The target was a DUF4312 family protein from Erysipelotrichaceae.

Target sequence: MEDRELLQEKDYEISIQSSGKSREEVYQNLFKQLRNDIHSHIEGYLVEMHVESMRLVHEEIEKFTKKFLFFFLPVEHTRFTATAVFRVRVVEILKERDN

Starting minibinder sequence: EEEEEEEEEEEEEEEFSKEIPVPDEDDDDEVFRVVASAVLPIMEEVEERGYSPEDVEVYPSLTKEELPDGGILYRIKMSYRNRGEEEEEEEEEQ

Backbone model:
């Protein structure tokens, strides 16, 4: 039995930081960036990725108001930033040839 | 050993069950969007209970069901665990 297991399942722990204009957007961006970043961690072709868990490491809300003459500006700019650690299980197809 | 372990008093492990259909499992963007959209309600509930979202770990899972017509319905189930609950608060509005 030639045991060239091209289809492999591996676990990864990946830290992702993202930002957005709302908490919902930040969470969506965290998952989108996770999918993109996983490609830099695997060796083969990504077949499937399962998020086993996610935890927030940091969450921050920044509000920007520009005042330079005692102005009260009702316009606010908000940026949400979060860092999450994901545990993912990846199914990948390795590129391998007979040696 | 399978008899006495199901009585585990879960300290703060609560299950948020949300059934969201995913018509195409090959559309990773849709699956991830559904999972991400379920995270916010969980974090808001944790904050209402007085805990920080940073103390929560979320466990998404994807399940599938075969329909009578031979189609497949995928659903997202989310659960969470509160990692940092153990100090007894005193305060309240007193």
């Amino acid at each position: 039995m030639e045991d060239r297991e091209l289809l492999q399942e591996k676990d990864y722990e990946i830290s992702i930081q993202s930002s957005g204009k709302s908490r919902e957007e930040v969470y969506q961006n965290l998952f989108k960036q996770l999918r993109n970043d996983i490609h830099s961690h695997i060796e083969g072709y990504l077949v499937e990725m399962h998020v086993e868990s996610m935890r927030l490491v940091h969450e921050e809300i920044e509000k920007f108001t520009k005042k330079f003459l005692f102005f009260f500006l009702p316009v606010e700019h908000t940026r949400f930033t979060a860092t999450a650690v994901f545990r993912v299980r990846v199914v990948e197809i390795l590129k391998e040839r007979d040696n | 050993e399978e008899e006495e372990e199901e009585e585990e008093e879960e300290e703060e492990e609560e299950e948020f069950s949300k059934e969201i259909p995913v018509p195409d499992e090959d559309d990773d963007d849709e699956v991830f969007r559904v999972v991400a959209s379920a995270v916010l309600p969980i974090m808001e509930e944790v904050e209402e209970r007085g805990y920080s979202p940073e103390d929560v770990e979320v466990y998404p899972s994807l399940t599938k069901e075969e329909l009578p017509d031979g189609g497949i319905l995928y659903r997202i189930k989310m659960s969470y665990r509160n990692r940092g609950e153990e100090e007894e608060e005193e305060e309240e509005e007193q």

All structures and outcomes described here were computed predictions, untested by experiment.

## Design 1: Tyr59Lys

Tyr59, on the binder's second strand, rested against target Ser53 and was replaced by lysine. On the matter of Tyr59Lys, predicted binding was essentially unaffected, so the starting design remained the incumbent, the best so far and the basis for the next design. Lysine only grazed target Glu52 and Ser53, suggesting that the aromatic ring had contributed little.

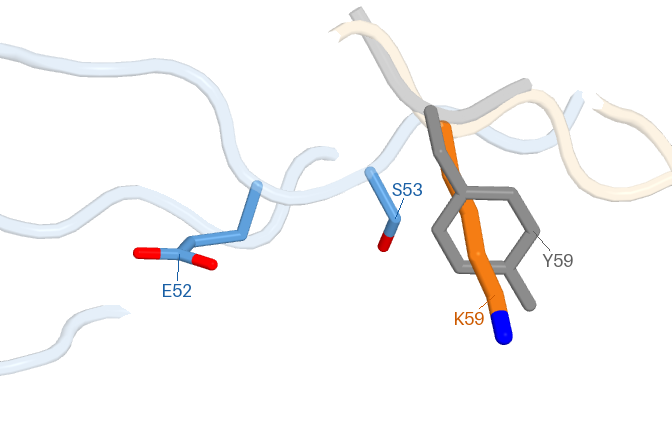
Tyr59Lys beside target Glu52 and Ser53, with the old side chain gray, the new one orange and target residues blue. The close-ups each come from a single predicted structure, whose polar contacts are dashed; a bond that most other predictions lack is treated as absent in the text.

## Design 2: Pro53His and Leu62Ile

Binder Pro53, in a loop, brushed target Arg23, Leu56 and Glu59, while Leu62, on the second strand, had no stable target contact. Checked in silico, Pro53His with Leu62Ile looked like an upgrade and became the incumbent.

Histidine lay against target Leu56 and Glu59 and hydrogen-bonded to the glutamate, which proline's side chain cannot do. Ile62 made no lasting contact, so histidine seemed the likelier contributor, although the pair was never separated and contacts along the binder's helix also shifted.

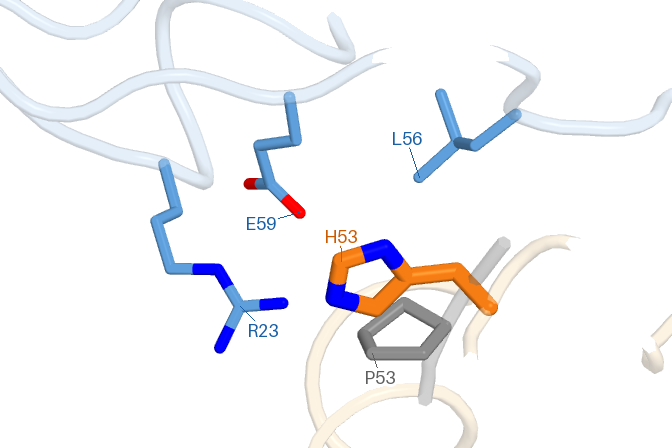
Pro53His with target Arg23, Leu56 and Glu59.

## Design 3: Asp29Glu and Arg33Glu

On the binder's helix, Asp29 formed a salt bridge with target Lys32, and Arg33 skimmed target Glu24 and Gln28. With both changed to glutamate, the binder was predicted to grip about the same, and the incumbent stayed. Glu29 leaned on target Arg35, and Glu33 made a backbone hydrogen bond to target Gln28, perhaps offsetting the lost salt bridge.

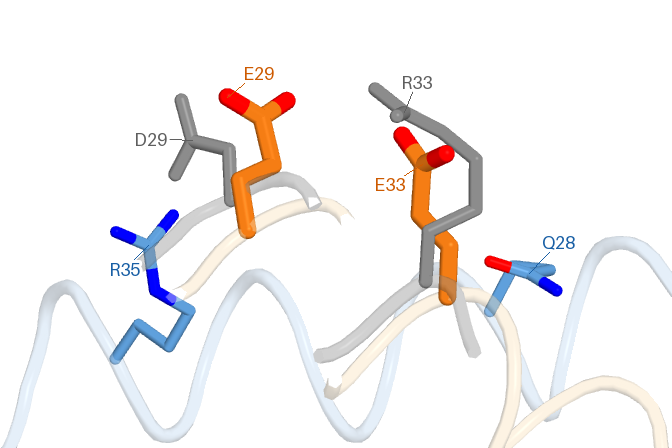
Asp29Glu and Arg33Glu near target Gln28 and Arg35, with the old binder overlaid on the new pose.

## Design 4: Ala36Leu and Val39Ser

The helix's Ala36 sat against target Glu24, Tyr27 and Gln28, and binder Val39 touched the same tyrosine. Ala36Leu with Val39Ser, compared with the incumbent, was predicted to reduce affinity sharply and was discarded. No reliable binding pose emerged. Leucine may have crowded a space suited to alanine, or serine may have been too polar for the aromatic surface.

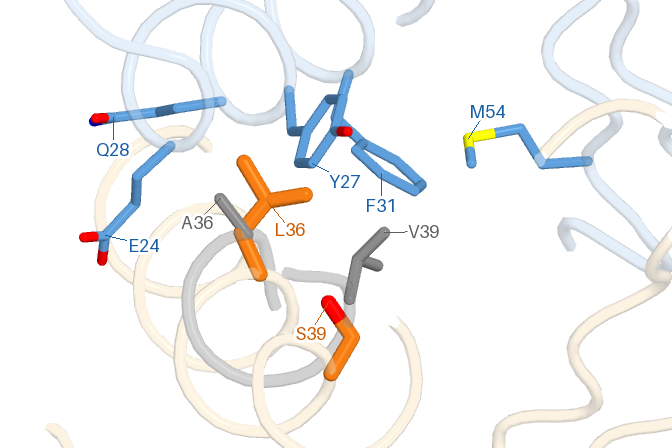
Ala36Leu and Val39Ser overlaid on the earlier pose, with target Glu24, Tyr27, Gln28, Phe31 and Met54.

## Design 5: Glu57Gln

Glu57, on the binder's second strand, touched and hydrogen-bonded to target Ser53. When it came to Glu57Gln, modelled binding got much worse, and glutamate was retained. The variant could not be placed confidently on the target. Glutamine has nearly the same shape but no charge, so attraction to nearby target Arg55 and Arg87 plausibly mattered.

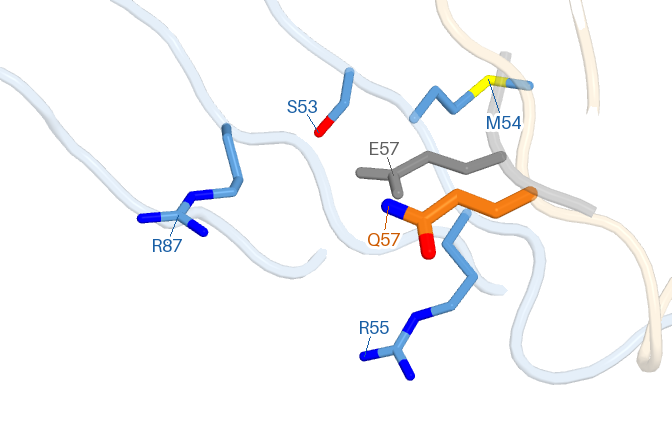
Glu57Gln with target Ser53, Met54, Arg55 and Arg87.

## Design 6: Asp29Asn and Leu40Ile

Binder Asp29 paired with target Lys32, while Leu40, further along the helix, lay against target Arg23 and Tyr27. There was reason to expect that Asp29Asn with Leu40Ile made binding weaker, and neither was kept.

Asn29 lost the salt bridge and only brushed target Gln28 and Lys32. Ile40 retained leucine's partners and added target Glu24, while binder Arg83 came near the like-charged target Arg55. Poorer electrostatics or isoleucine's different branching could have been responsible.

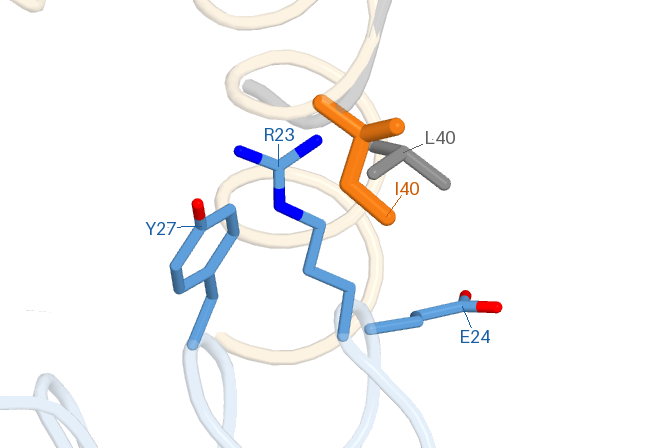
Leu40Ile with target Arg23, Glu24 and Tyr27.

## Design 7: Ser37Gln

Ser37, on the binder's helix, scarcely reached target Glu24. On the matter of Ser37Gln, predicted binding improved, making this the new incumbent. Glutamine both rested on Glu24 and hydrogen-bonded to it. This substitution came alone and so earned the credit, probably because the longer side chain carried a hydrogen-bond donor within reach of the carboxylate.

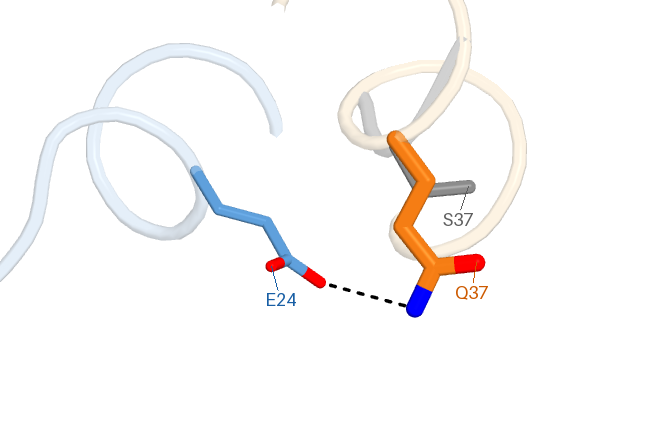
Ser37Gln beside target Glu24.

## Design 8: Phe32Asp

The helix's Phe32 nestled against target Phe31, Lys32 and Arg35. Checked in silico, Phe32Asp looked like a downgrade, and the incumbent stood.

Aspartate still touched target Phe31 and formed a salt bridge with Arg35, but no longer met Lys32. Binder Pro60 also lost its contact with Phe31. Among these neighbours, the new charge pair apparently did not repay the loss of aromatic packing.

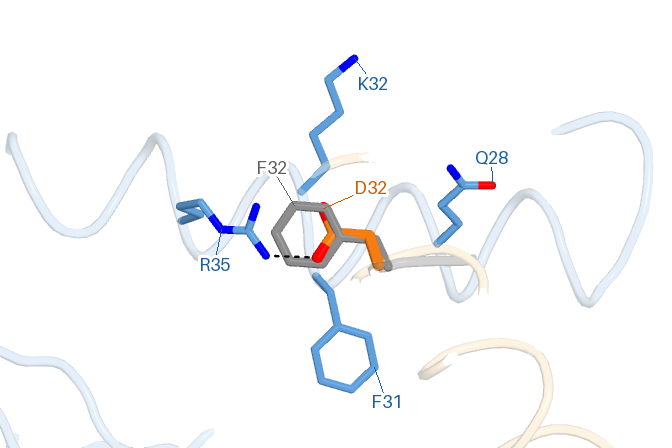
Phe32Asp with target Gln28, Phe31, Lys32 and Arg35.

## Design 9: Glu15Phe and Glu57Gln

Binder Glu15, in a loop, had no consistent target contact, whereas Glu57 hydrogen-bonded to target Ser53. With Glu15Phe and Glu57Gln, the binder was predicted to grip the target worse, and both were dropped. Phe15 found no steady partner and Gln57 kept the hydrogen bond, so contacts did not explain the decline. It was, however, consistent with a role for the charge at binder position 57.

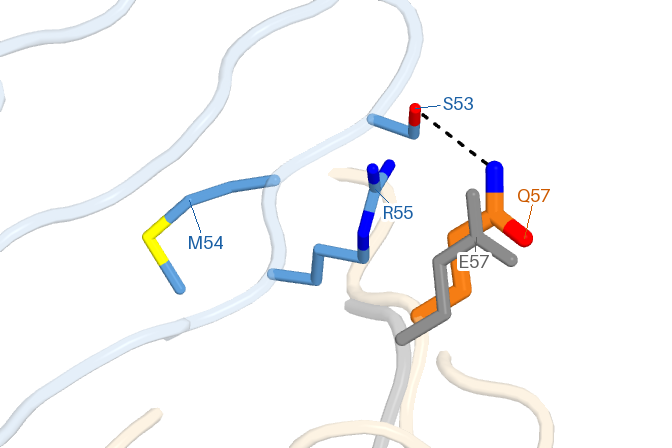
Glu57Gln with target Ser53, Met54 and Arg55.

## Design 10: Val35Ile

Val35, on the binder's helix, pressed against target Phe31. Val35Ile, compared with the incumbent, was predicted to roughly preserve affinity and was not adopted. Isoleucine met the same ring and gained no other partner, so its extra carbon seemed to be tolerated without adding much.

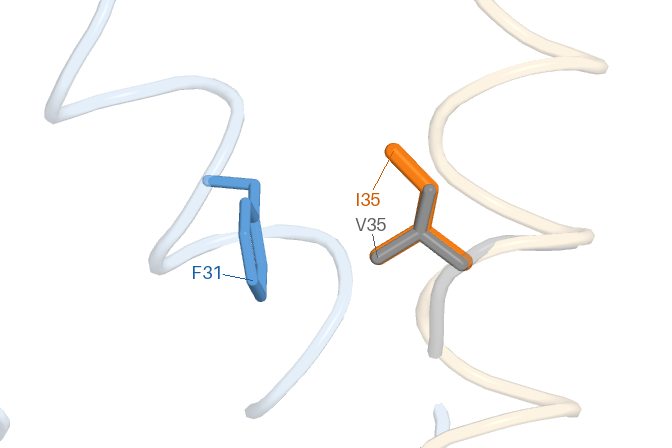
Val35Ile beside target Phe31.

## Design 11: Glu54Asp and Val56Pro

The binder's loop residue Glu54 lightly touched target Arg55, Leu56 and Val57, and its second-strand Val56 grazed target Met54 and Arg55. When it came to Glu54Asp with Val56Pro, computed binding got far worse, and the design was set aside.

No dependable pose was found. Proline lacks a backbone NH and fits poorly in strands, so it may have disturbed the nearby backbone hydrogen bond between binder Val58 and target Met54. An effect of the aspartate could not be excluded.

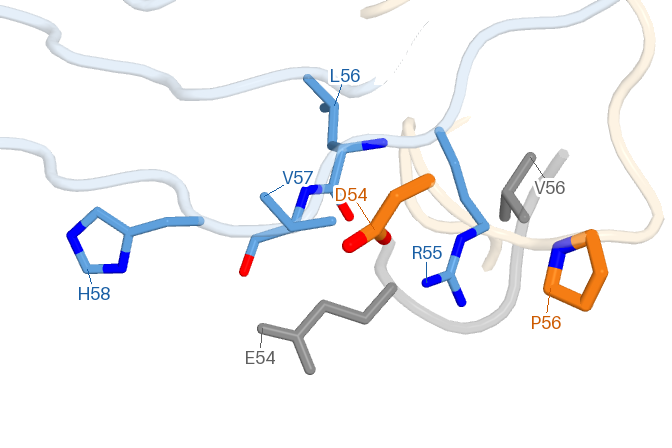
Glu54Asp and Val56Pro overlaid on the earlier pose, with target Arg55, Leu56, Val57 and His58.

## Design 12: Asp29Glu and Leu40Phe

In the incumbent's helix, Asp29 bridged to target Lys32, and Leu40 contacted target Arg23 and Tyr27. There was reason to expect that Asp29Glu with Leu40Phe made binding much weaker, so neither was carried forward.

Both new residues kept the old partners, leaving the size of the loss poorly explained, although binder His53 slipped off target Leu56. Since Asp29Glu had been tolerated in Design 3, phenylalanine's bulk was the likelier, though unproven, cause.

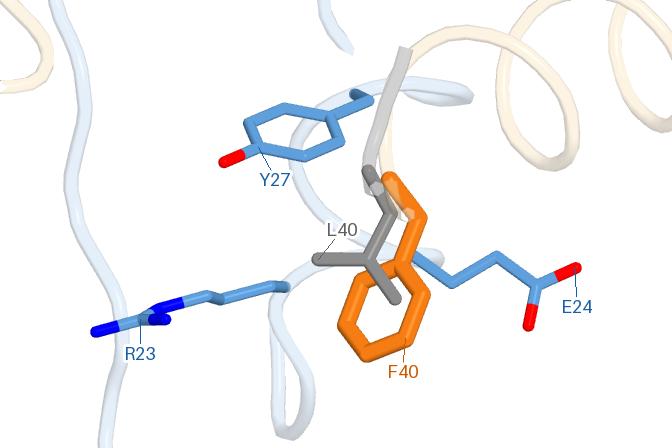
Leu40Phe with target Arg23, Glu24 and Tyr27.

## Design 13: Phe32Ala, Met43Gln, Glu44Gln and Glu54Ser

On the binder's helix, Phe32 met target Phe31, Lys32 and Arg35, Met43 spanned target Tyr27 and Leu56, and Glu44 grazed target Arg23. The loop's Glu54 skimmed target Arg55 through Val57. On the matter of these four substitutions, predicted binding suffered badly, and the incumbent remained.

Ala32 reached only target Lys32, and Gln43 exchanged target Leu56 for Arg23. Gln44 had no stable contact, while Ser54 stayed marginal. Lost hydrophobic packing on target Phe31 and Leu56 offered a plausible explanation, though no single substitution could be blamed.

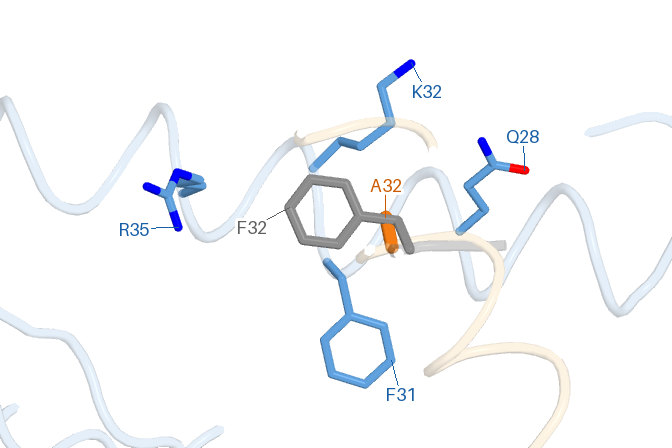
Phe32Ala with target Gln28, Phe31, Lys32 and Arg35.

## Design 14: Phe32Trp, Ala36Ile, Val39Ala and Val56Gln

Binder Phe32 occupied the patch around target Phe31, while Ala36 and Val39 on the same helix shared target Tyr27. The strand's Val56 brushed target Met54 and Arg55. With all four replaced, the binder was predicted to grip far worse, and none was kept.

The binder took a different pose. Trp32 touched target Phe31, Val51 and Ser53 and hydrogen-bonded to the Val51 backbone. Ile36 retained only target Tyr27, while Ala39 and Gln56 lacked steady contacts. Redistributing bulk along the helix probably spoiled its fit.

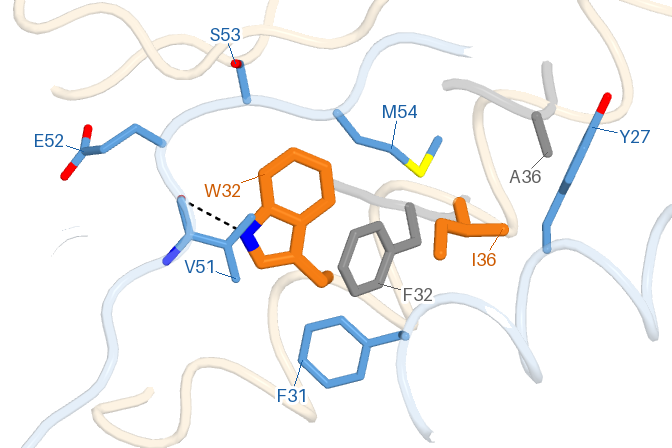
Phe32Trp and Ala36Ile near target Tyr27, Phe31 and Val51 through Met54, with the old binder overlaid on the new pose.

## Design 15: Asp28Thr, Phe32Asp, Val35Leu and Glu54Arg

On the binder's helix, Asp28 formed a salt bridge with target Arg35, Phe32 touched target Phe31, Lys32 and Arg35, and Val35 met target Phe31. The loop's Glu54 made only glancing contacts. Checked in silico, the combination looked like an upgrade and became the incumbent.

Thr28 rested on target Arg35, while Asp32 took over the salt bridge and touched target Phe31 and Lys32. Leu35 lay against that phenylalanine, and binder Val39 now reached both it and target Met54. Arg54 hydrogen-bonded to the backbone of target Val57.

Phe32Asp alone had lowered predicted binding, so its companions mattered. Perhaps removing Asp28 stopped two carboxylates from competing for one arginine, while leucine replaced some lost hydrophobic surface.

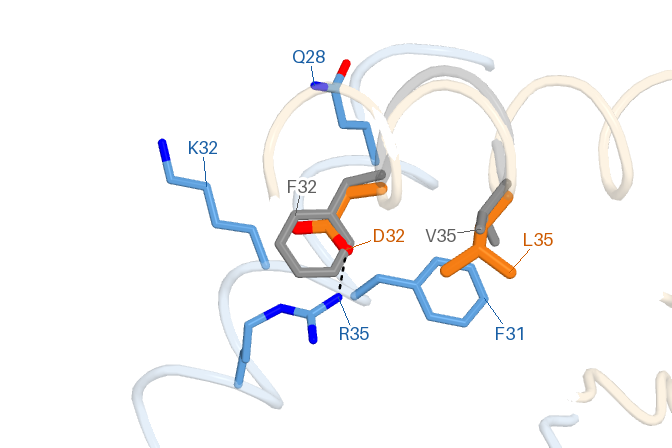
Phe32Asp and Val35Leu with target Gln28, Phe31, Lys32 and Arg35.

## Design 16: Leu40Arg, Met43Tyr, Val58Trp and Pro60Lys

The helix's Leu40 and Met43 shared target Tyr27 and touched target Arg23 and Leu56, respectively. On the binder's strand, Val58 paired backbone to backbone with target Met54, and Pro60 met target Val51 and Ser53. These four substitutions, compared with the incumbent, were predicted to reduce affinity greatly and were discarded. No trustworthy pose resulted, plausibly because larger or charged side chains did not fit this largely nonpolar region.

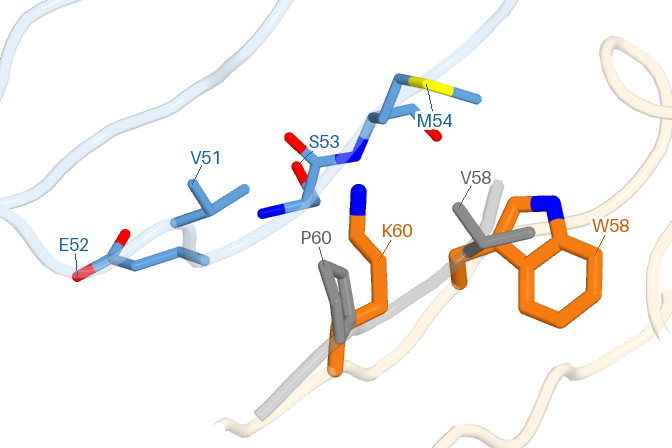
Pro60Lys and Val58Trp overlaid on the earlier pose, with target Val51, Glu52, Ser53 and Met54.

## Design 17: Arg54Glu

Binder Arg54, which hydrogen-bonded to the backbone of target Val57, was returned to glutamate. When it came to this reversal, predicted binding stayed about where it was, and the incumbent kept its arginine. Glutamate leaned on Val57 without the hydrogen bond, implying that the gain in Design 15 came mainly from the helix substitutions.

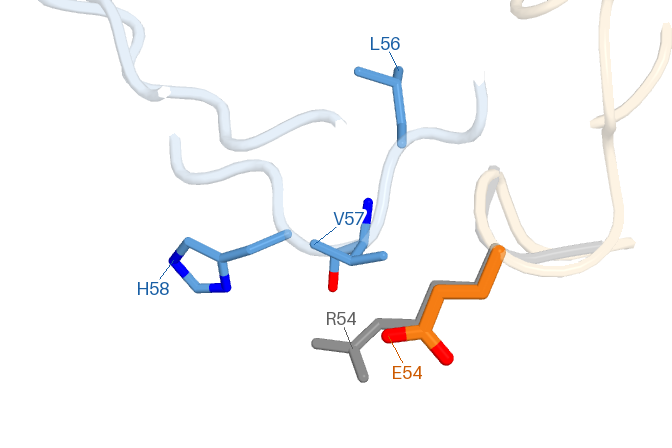
Arg54Glu with target Leu56, Val57 and His58.

## Design 18: Thr28Gln

Thr28, on the binder's helix, lay against target Arg35. There was reason to expect that Thr28Gln made binding weaker, so threonine stayed. Glutamine touched the same arginine, and contacts alone gave no explanation. A compact side chain may have suited the beginning of the helix better than a long, flexible one.

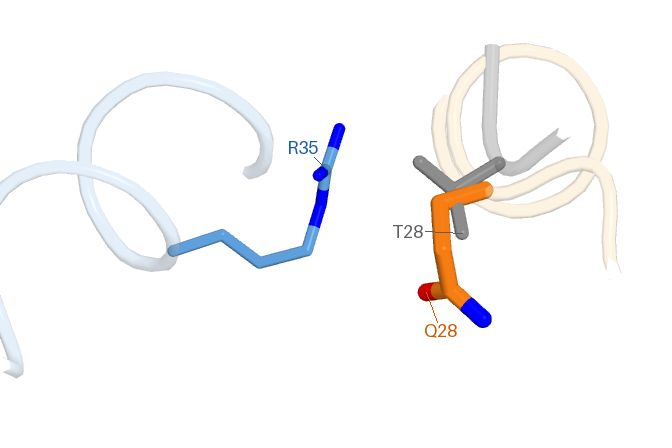
Thr28Gln beside target Arg35.

## The overall best design

Design 15 finished as the incumbent, with far better predicted binding than the start. It carried Asp28Thr, Phe32Asp, Val35Leu, Ser37Gln, Pro53His, Glu54Arg and Leu62Ile, and its interface was modelled with confidence.

Final sequence: EEEEEEEEEEEEEEEFSKEIPVPDEDDTDEVDRVLAQAVLPIMEEVEERGYSHRDVEVYPSITKEELPDGGILYRIKMSYRNRGEEEEEEEEEQ

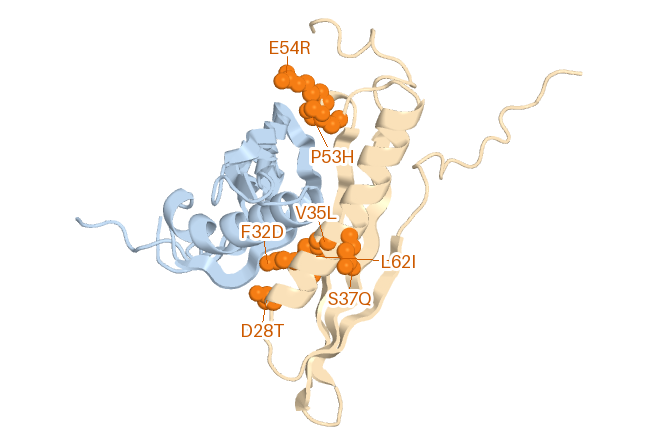
The whole final complex, with the target pale blue, the binder pale orange and side chains that differ from the start as orange spheres.

## What the predictions favored

The predictions favored a binder helix presenting a closely fitted nonpolar face to target Tyr27, Phe31, Met54 and Leu56, with a small Ala36 among the aliphatic Leu35, Val39, Leu40 and Met43. Polar residues lined its edges: Gln37 reached target Glu24, Glu47 paired with target Arg23, and the loop's His53 met target Leu56 and Glu59. Asp32 opposite target Arg35 was favored only in the combination that included Thr28 and Leu35.

They also favored a binder strand joined through the Val58 backbone to target Met54, with Pro60 against target Val51. The strand's acidic Glu57 hydrogen-bonded to target Ser53 and, in the final model, formed a salt bridge with target Arg87. Binder positions 54 and 59 were more forgiving.

The predictions argued against neutralizing binder Glu57, lengthening Thr28 to glutamine, or removing the Phe32 ring without compensation nearby. Less certainly, because the substitutions came in groups, they disfavored proline at binder position 56, extra bulk at 36, 40 and 58, and polar or charged replacements within the nonpolar face.